Biochemist: The target is a Nudix hydrolase domain-containing protein from unclassified Candidatus Gracilibacteria.

Target sequence: MKNLPLVVRAFLFNTDGQILLTQHKPNTPWVLPGGHVEENENIHTAMLREIHEEFGISASFFEIDSEENLHHQGKKLKHFPLPISIYELSYKNAEGKDKSRVEYIFLMETTEKISETQTEEIYDYKWFDPDEILAMKPNIEAWDFMIEMLEKIIGIGEDNA

Starting minibinder: SELAEELRADLAGFEGTPEDLASYIQNFFAQHMPDEDGGVEEEEVTVTMQARVKDENGKLVEQEVTVTLVLTEAQKNVLYEALQ

This is the structural model for those sequences.
Amino acid sequence: MKNLPLVVRAFLFNTDGQILLTQHKPNTPWVLPGGHVEENENIHTAMLREIHEEFGISASFFEIDSEENLHHQGKKLKHFPLPISIYELSYKNAEGKDKSRVEYIFLMETTEKISETQTEEIYDYKWFDPDEILAMKPNIEAWDFMIEMLEKIIGIGEDNA
Amino acid sequence: SELAEELRADLAGFEGTPEDLASYIQNFFAQHMPDEDGGVEEEEVTVTMQARVKDENGKLVEQEVTVTLVLTEAQKNVLYEALQ
């Protein structure tokens, strides 16, 4: 059996504290930007590539809770910021066949502005205030698990401020 | 099946309007049975179901709702199982 497909997604914040969401088709739920990890890249380079390919911008990772301390920097080791969530998703495809993938969720920030999308895969994008996302209709305007994850992210940030 | 049970649970928690219900079910299948490669044959499916939906006053009431969906054969089978 080959390795499971890996997918990366990010809560990407701008300098106003807004979060980028995308739609792939009109009237579908707003989703986090991201995509599949390709050959010869790791999950971090894939996340940066997806943001650049889709929006033409650069972004930086950050961590809320991670501090220090187990990180080792050396010539053989290159430490990367941790994702906030990692999960395996098991599902059936539209033909009813069993599939699985692993998704990594990152926190990211950017100071750059998007002038236009760089790919046809994105129908629309928007920067949302977090309160707008929390008020979305679950599983109609945005996926319920994404809304729940944002609630937790905001709660952690408030506790650490 | 597990998917049919999951759909039943999702529908039991539904608090939208009748107009939202079709999108809600369609999105369930987009999320849980995605057409990853495209090209899987779909057909229009019309079903009438009992659902708890908001009426014109915003009150949740059990009523009969007819929805029209565009589904693959596998998705349709899950829907029919969930509605039994």
């Amino acid at each position: 059996m080959k390795n499971l497909p890996l997918v990366v997604r990010a809560f990407l914040f701008n300098t106003d504290g807004q979060i980028l969401l995308t739609q792939h088709k009109p009237n579908t739920p707003w989703v986090l930007p991201g995509g599949h990890v390709e050959e010869n890249e790791n999950i971090h380079t894939a996340m940066l590539r997806e943001i650049h390919e889709e929006f033409g911008i650069s972004a930086s990772f950050f961590e809320i809770d991670s501090e220090e301390n187990l990180h080792h920097q050396g010539k053989k080791l290159k430490h990367f910021p941790l994702p906030i969530s990692i999960y395996e998703l098991s599902y059936k495809n539209a033909e009813g066949k069993d599939k699985s993938r692993v998704e990594y969720i990152f926190l990211m920030e950017t100071t750059e502005k998007i002038s236009e999308t760089q790919t046809e895969e994105i129908y629309d994008y928007k920067w949302f205030d977090p309160d707008e996302i929390l008020a979305m209709k679950p599983n109609i305007e945005a996926w319920d698990f994404m809304i729940e994850m944002l609630e937790k992210i905001i709660g952690i940030g408030e506790d650490n401020a | 099946s597990e998917l049919a049970e999951e759909l039943r649970a999702d529908l039991a928690g539904f608090e939208g309007t009748p107009e939202d219900l079709a999108s809600y079910i369609q999105n369930f299948f987009a999320q849980h049975m995605p057409d990853e490669d495209g090209g899987v044959e779909e057909e229009e499916v019309t079903v009438t179901m009992q659902a708890r939906v908001k009426d014109e006053n915003g009150k949740l009431v059990e009523q009969e709702v007819t929805v029209t969906l565009v589904l693959t054969e596998a998705q349709k089978n899950v829907l029919y199982e969930a509605l039994q």

Structural biologist: Every structure and every effect on binding described here comes from computation, not experiment.

Biochemist: Where does a candidate with Y24S and T72R stand relative to the starting design?

Structural biologist: Behind it in predicted binding. The binder's Tyr24, in helix 2, lies against target Asn139 and Ile140, while its loop residue Thr72 hydrogen-bonds to the backbone of target Ala94. The candidate cannot be placed reliably, and either replacement could be responsible. The starting sequence remains the working design.

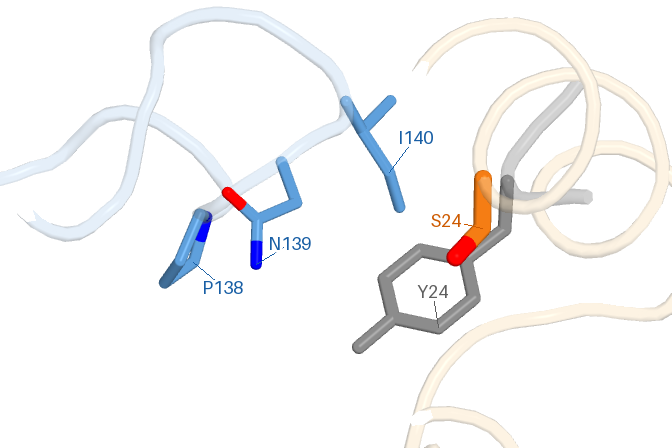
Y24S near target Pro138, Asn139 and Ile140, with the old side chain gray, the new one orange and target residues blue. Each close-up shows one of several predicted models, with close polar atoms joined by dashes; only those that persist from model to model count as bonds in the text.

Biochemist: Does N27M make this a weaker binder?

Structural biologist: Yes, it is predicted to be weaker. The binder's Asn27, in helix 2, rests against target Pro29 and Trp143 and hydrogen-bonds to the Asn139 backbone. Methionine's position is uncertain, but it lacks the amide that probably anchors this spot.

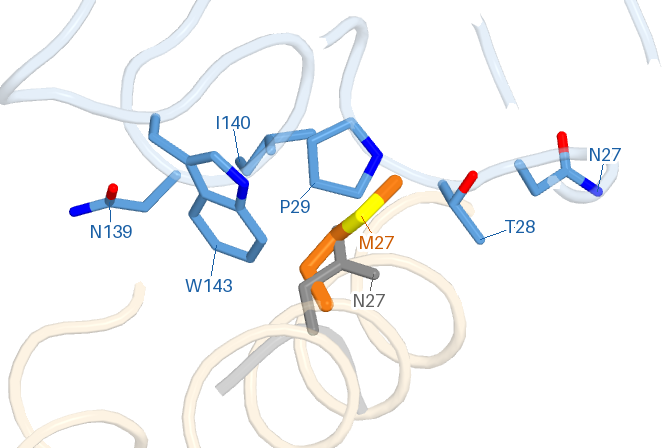
N27M beside target Pro29, Asn139 and Trp143.

Biochemist: How would you describe the impact of E36R?

Structural biologist: Negative, the prediction says. The binder's loop residue Glu36 both touches and hydrogen-bonds to target Tyr91. No dependable arrangement emerges for arginine, though swapping a hydrogen-bond acceptor for a longer, positive donor plausibly spoils that pairing.

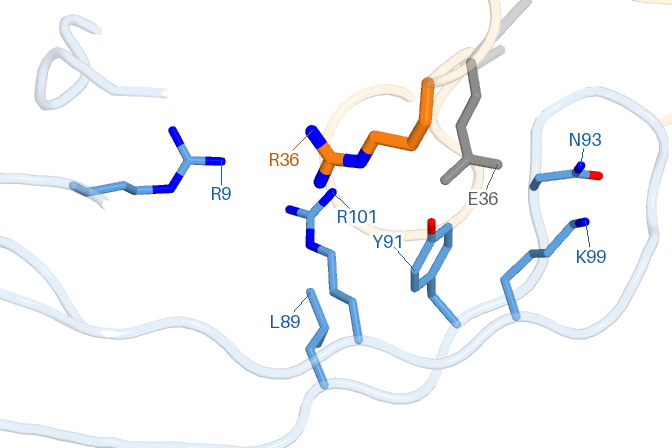
E36R near target Tyr91, Lys99 and Arg101.

Biochemist: Would Q31V with M33Q be a step backward?

Structural biologist: Yes, predicted binding worsens sharply. The binder's Gln31, in helix 2, leans on target Trp143. Met33, in the following loop, touches target Lys92 and shares a backbone hydrogen bond with Ala94. The new complex is too uncertain to show which replacement hurts.

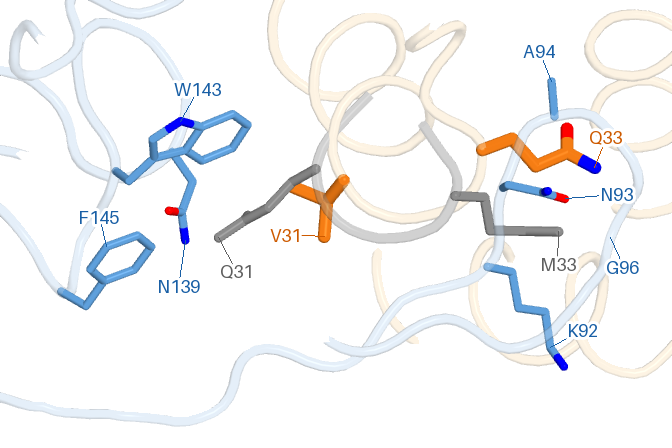
Q31V and M33Q with target Lys92, Ala94 and Trp143.

Biochemist: Is binding lost with H32K and P34V?

Structural biologist: No, a gain is predicted, and both enter the working design. Binder position 32, ending helix 2, keeps its backbone hydrogen bond to target Lys92. In the loop, Val34 retains proline's contact with target Tyr91 and backbone bond to Ala94, and adds one to Lys92. Unlike proline, valine has a backbone NH to donate, which may help it pair with the target's strand, although neither replacement is isolated. Meanwhile, binder Met33 loses its Ala94 bond and most of its Lys92 contact, and Asp20 settles against target Lys137.

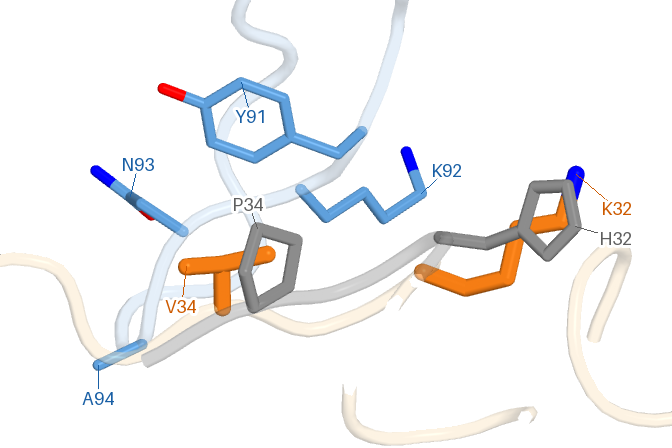
H32K and P34V along target Tyr91 to Ala94.

Biochemist: Do N27G and E36R render the binder less effective?

Structural biologist: Yes, much less effective by prediction. The binder's Asn27 now hydrogen-bonds to the backbones of target Asn139 and Ile140, and Glu36 still engages Tyr91. The candidate's geometry is unresolved, but glycine removes the amide and may loosen the helix, perhaps compounding a replacement already unfavorable alone.

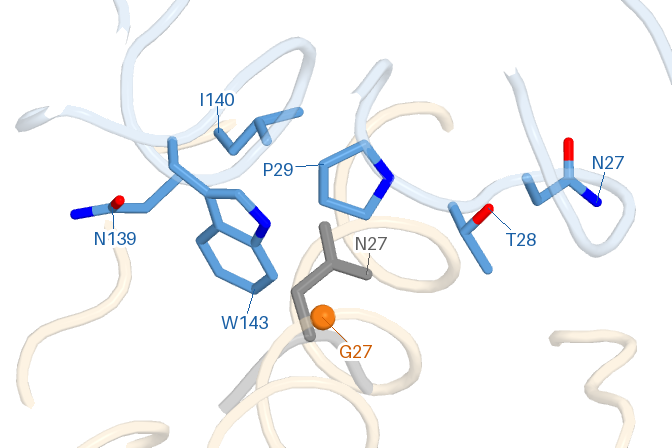
N27G near target Pro29, Asn139, Ile140 and Trp143.

Biochemist: Where does M33L stand relative to the working design?

Structural biologist: Far behind in computed binding. The binder's Met33 only grazes target Lys92, and the leucine version has no trustworthy placement, so the contacts don't explain the drop.

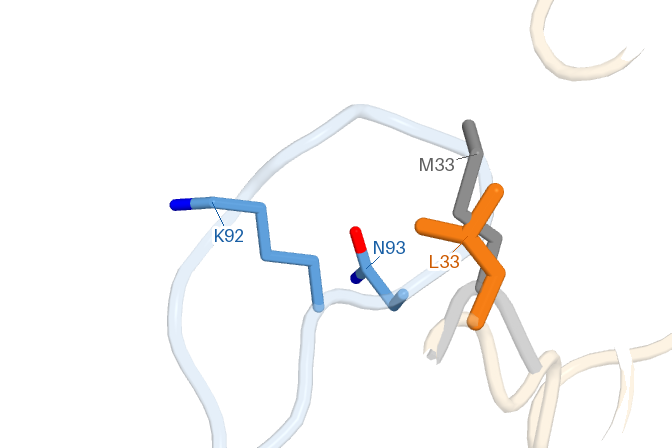
M33L beside target Lys92 and Asn93.

Biochemist: Does G16E weaken binding?

Structural biologist: No, it is predicted to strengthen it, and it is carried forward. The binder's loop residue Gly16 has no steady contact, whereas glutamate reaches target Lys137 and Ile140. The added packing probably helps. A negative charge should also suit the lysine, though no salt bridge appears.

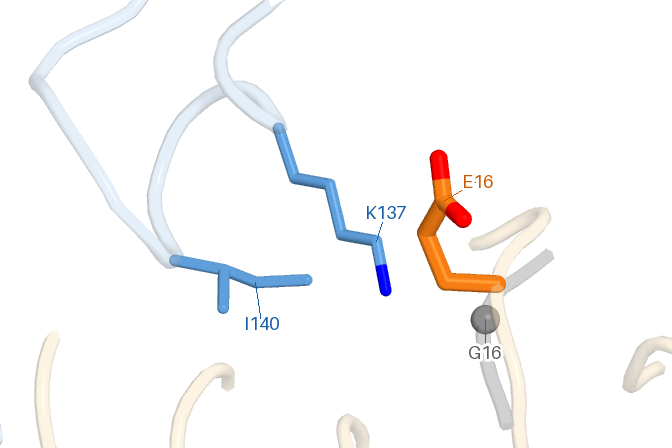
G16E with target Lys137 and Ile140.

Biochemist: What is the impact of S23L with Q31R?

Structural biologist: Positive in the prediction, so both join the working design. In binder helix 2, Ser23 merely brushes target Asn139 and Ile140, while leucine sits against Ile140, a natural hydrophobic partner. Arg31 keeps glutamine's contact with target Trp143, adds Phe145 and forms a salt bridge with Asp144. Either replacement could supply the gain.

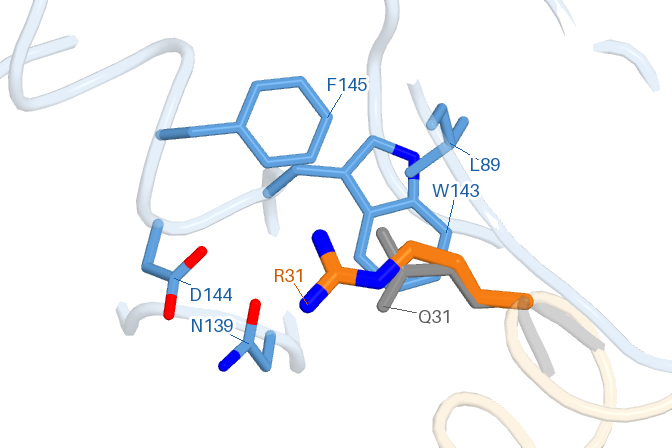
Q31R near target Trp143, Asp144 and Phe145.

Biochemist: Would L23S with R31E be a step backward?

Structural biologist: Yes, a long one in predicted binding. The binder's Ser23 scarcely reaches target Ile140, and Glu31 keeps Trp143 but loses Phe145 and the salt bridge. Reduced packing and a negative charge near target Asp144 may both contribute.

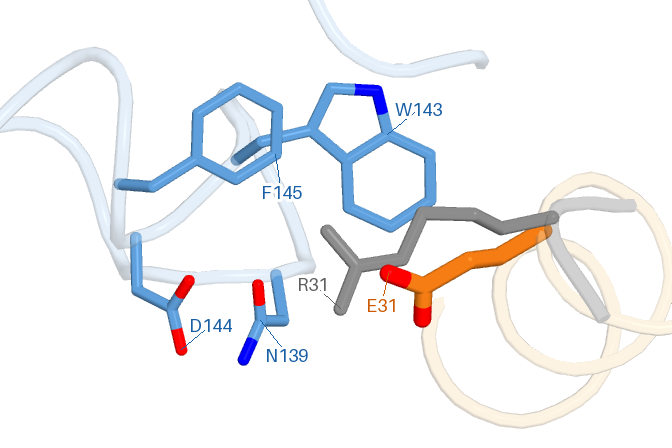
R31E beside target Trp143, Asp144 and Phe145.

Biochemist: Is binding lost with D20R and V40R?

Structural biologist: Yes, predicted binding declines steeply. In binder helix 2, Arg20 still touches target Ile140 but trades aspartate's salt bridge with Lys137 for one with Glu141. In the loop, Val40 hardly meets target Ala94, whereas arginine contacts it and forms a salt bridge with Glu95. However, binder Leu23 comes off Ile140, and binder Lys54 ends up near the like-charged Lys137. Those costs may outweigh the new bridges.

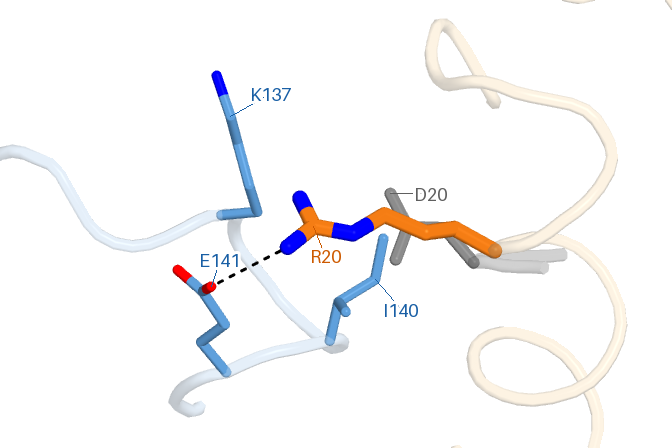
D20R with target Lys137, Ile140 and Glu141.

Biochemist: Do D20W and R31I render the binder less effective?

Structural biologist: No, it is modelled as about equally effective, and the working design stays. Both salt bridges disappear, but binder Trp20 lies against target Lys137 and Ile140, and Ile31 against Leu89, Trp143 and Phe145. Binder Lys32 also gains a hydrogen bond to the target's Ser90 backbone. Hydrophobic contact may compensate for the lost charge pairs.

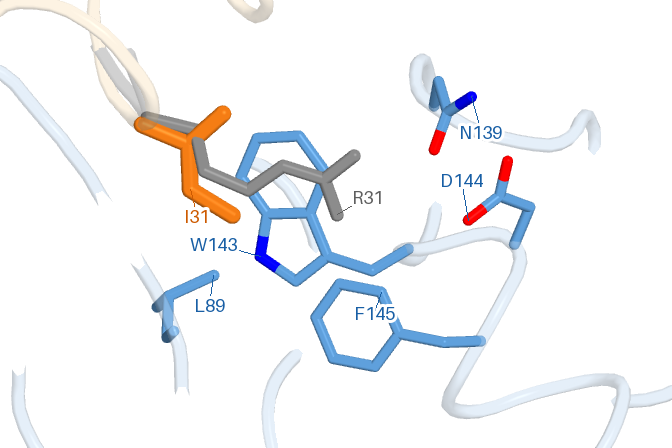
R31I among target Leu89, Trp143 and Phe145.

Biochemist: Where does the candidate with L23H and N27Y stand?

Structural biologist: Far behind the working design in predicted binding. Histidine is more polar than the binder leucine covering target Ile140, and tyrosine is much bulkier than the asparagine bonded to the Asn139 and Ile140 backbones. Either could disrupt the fit, but no reliable structure shows how.

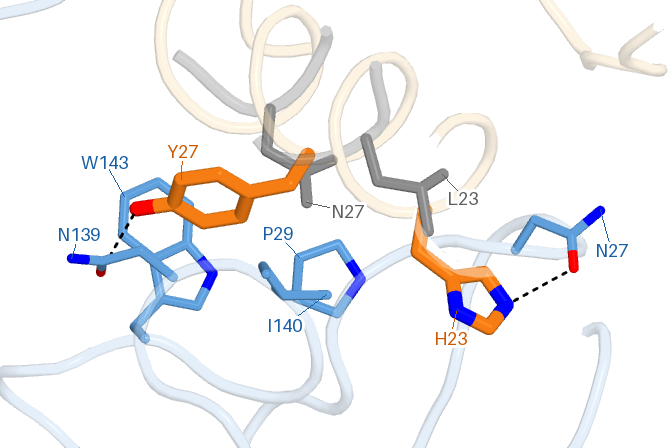
L23H and N27Y near target Pro29, Asn139, Ile140 and Trp143.

Biochemist: Does K32A make this a weaker binder?

Structural biologist: No, predicted binding is essentially unchanged, and lysine stays. The binder's Ala32 makes the same backbone hydrogen bond to target Lys92, so the lysine side chain seems dispensable. That hints that P34V mattered more in the earlier pair.

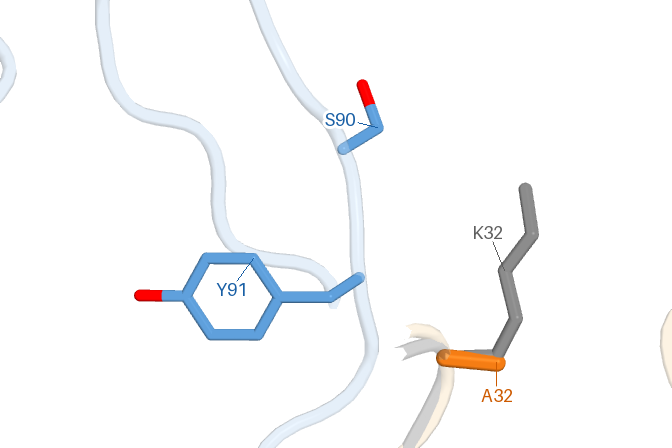
K32A near target Ser90 and Tyr91.

Biochemist: How would you describe the impact of R31E with V34D?

Structural biologist: Strongly negative, as computed. The binder shifts on the target, and its Glu31 retains only Trp143. Asp34 just skims target Tyr91 and Asn93, without valine's backbone bonds to Lys92 and Ala94, and binder Glu36 loses Tyr91 too. Aspartate probably suits that aromatic surface poorly, but Glu31 may share the blame.

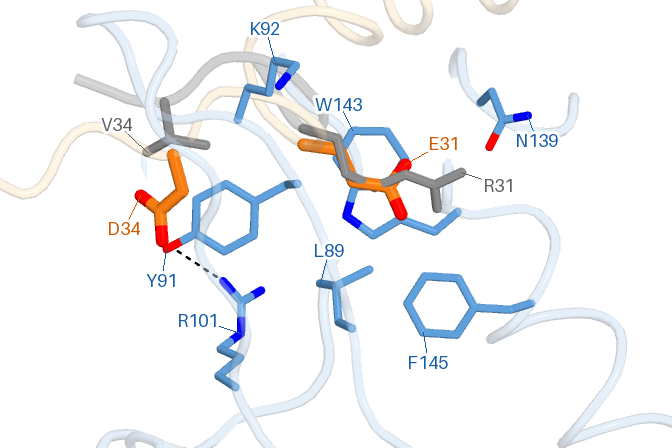
R31E and V34D with target Tyr91, Lys92, Trp143 and Phe145.

Biochemist: Would R31A be a step backward?

Structural biologist: No, the prediction is more like standing still, and arginine stays. The binder's Ala31 touches target Trp143 but gives up Phe145 and the Asp144 salt bridge. Those contacts apparently add little overall, which points toward Leu23 as the source of the gain they accompanied.

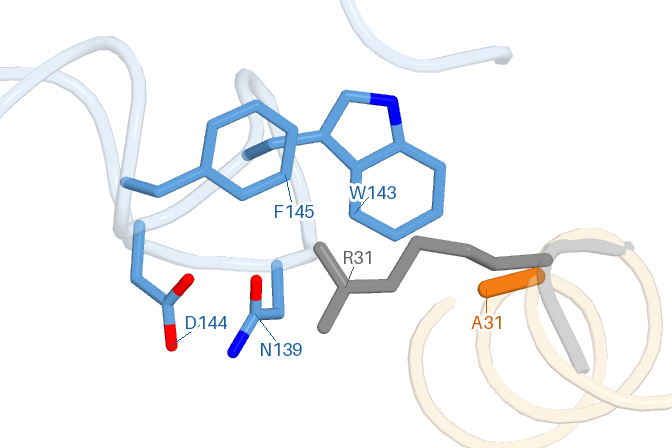
R31A beside target Trp143, Asp144 and Phe145.

Biochemist: Is binding lost with R31K and M33I?

Structural biologist: Yes, it is expected to decline. The binder's Lys31 holds only target Trp143, while Ile33, like methionine, makes glancing contact with Lys92, and now Asn93 too. Since alanine sheds the same contacts at 31 harmlessly, I suspect Ile33, though the contacts don't show why.

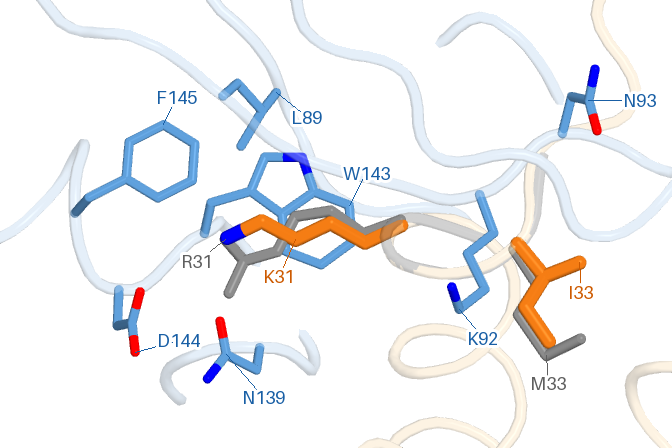
R31K and M33I near target Lys92, Asn93, Trp143 and Asp144.

Biochemist: Does R31L render the binder less effective?

Structural biologist: No, it is predicted to be about as effective, so the working design is unchanged. The binder's Leu31 keeps target Trp143 and exchanges Phe145 and Asp144 for Leu89, while Lys32 gains a hydrogen bond to the target's Ser90 backbone. This position seems to accept hydrophobic packing as readily as a salt bridge.

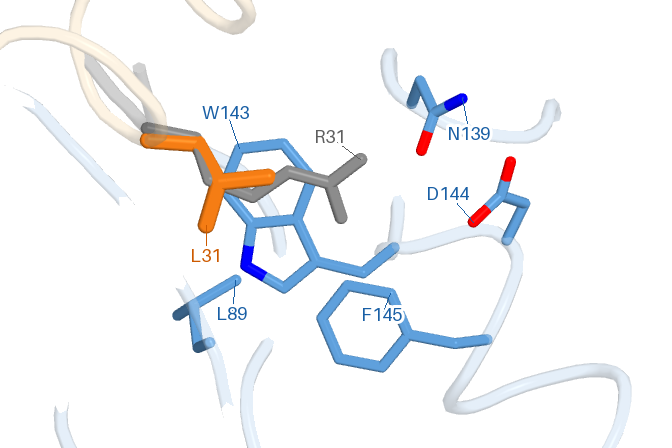
R31L with target Leu89, Trp143, Asp144 and Phe145.

Biochemist: Which design comes out best overall?

Structural biologist: The one carrying G16E, S23L, Q31R, H32K and P34V. Its predicted binding is far better than the start's, and its interface is modelled with confidence.

Final sequence: SELAEELRADLAGFEETPEDLALYIQNFFARKMVDEDGGVEEEEVTVTMQARVKDENGKLVEQEVTVTLVLTEAQKNVLYEALQ

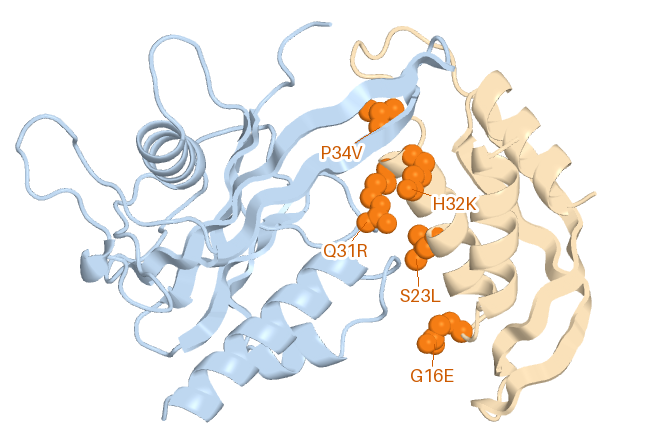
The whole final complex, with the target pale blue, the binder pale orange and side chains that differ from the start as orange spheres.

Biochemist: What does this target want from a binder?

Structural biologist: The predictions favor covering two areas. Around target Lys137, Asn139 and Ile140, they favor binder Glu16, hydrophobic Leu23 and the small amide of Asn27, which hydrogen-bonds to the target's backbone. Tyr24 adds packing, and Asp20 pairs with Lys137, though tryptophan is tolerated there alongside Ile31.

Along target Tyr91 to Ala94, they favor backbone hydrogen bonds from binder positions 32 and 34, with nonpolar Val34 and the hydrogen-bond acceptor Glu36 against Tyr91. Lysine or alanine serves at 32, and position 31, against target Trp143, accepts arginine, alanine or leucine.

They argue against replacing binder Asn27, reversing the charge at 36, or changing Met33, despite its slight contact. Acidic residues at 31 or 34, polar ones at 23, serine at 24 and arginine at 20, 40 or 72 also look unfavorable, though that evidence comes from paired replacements.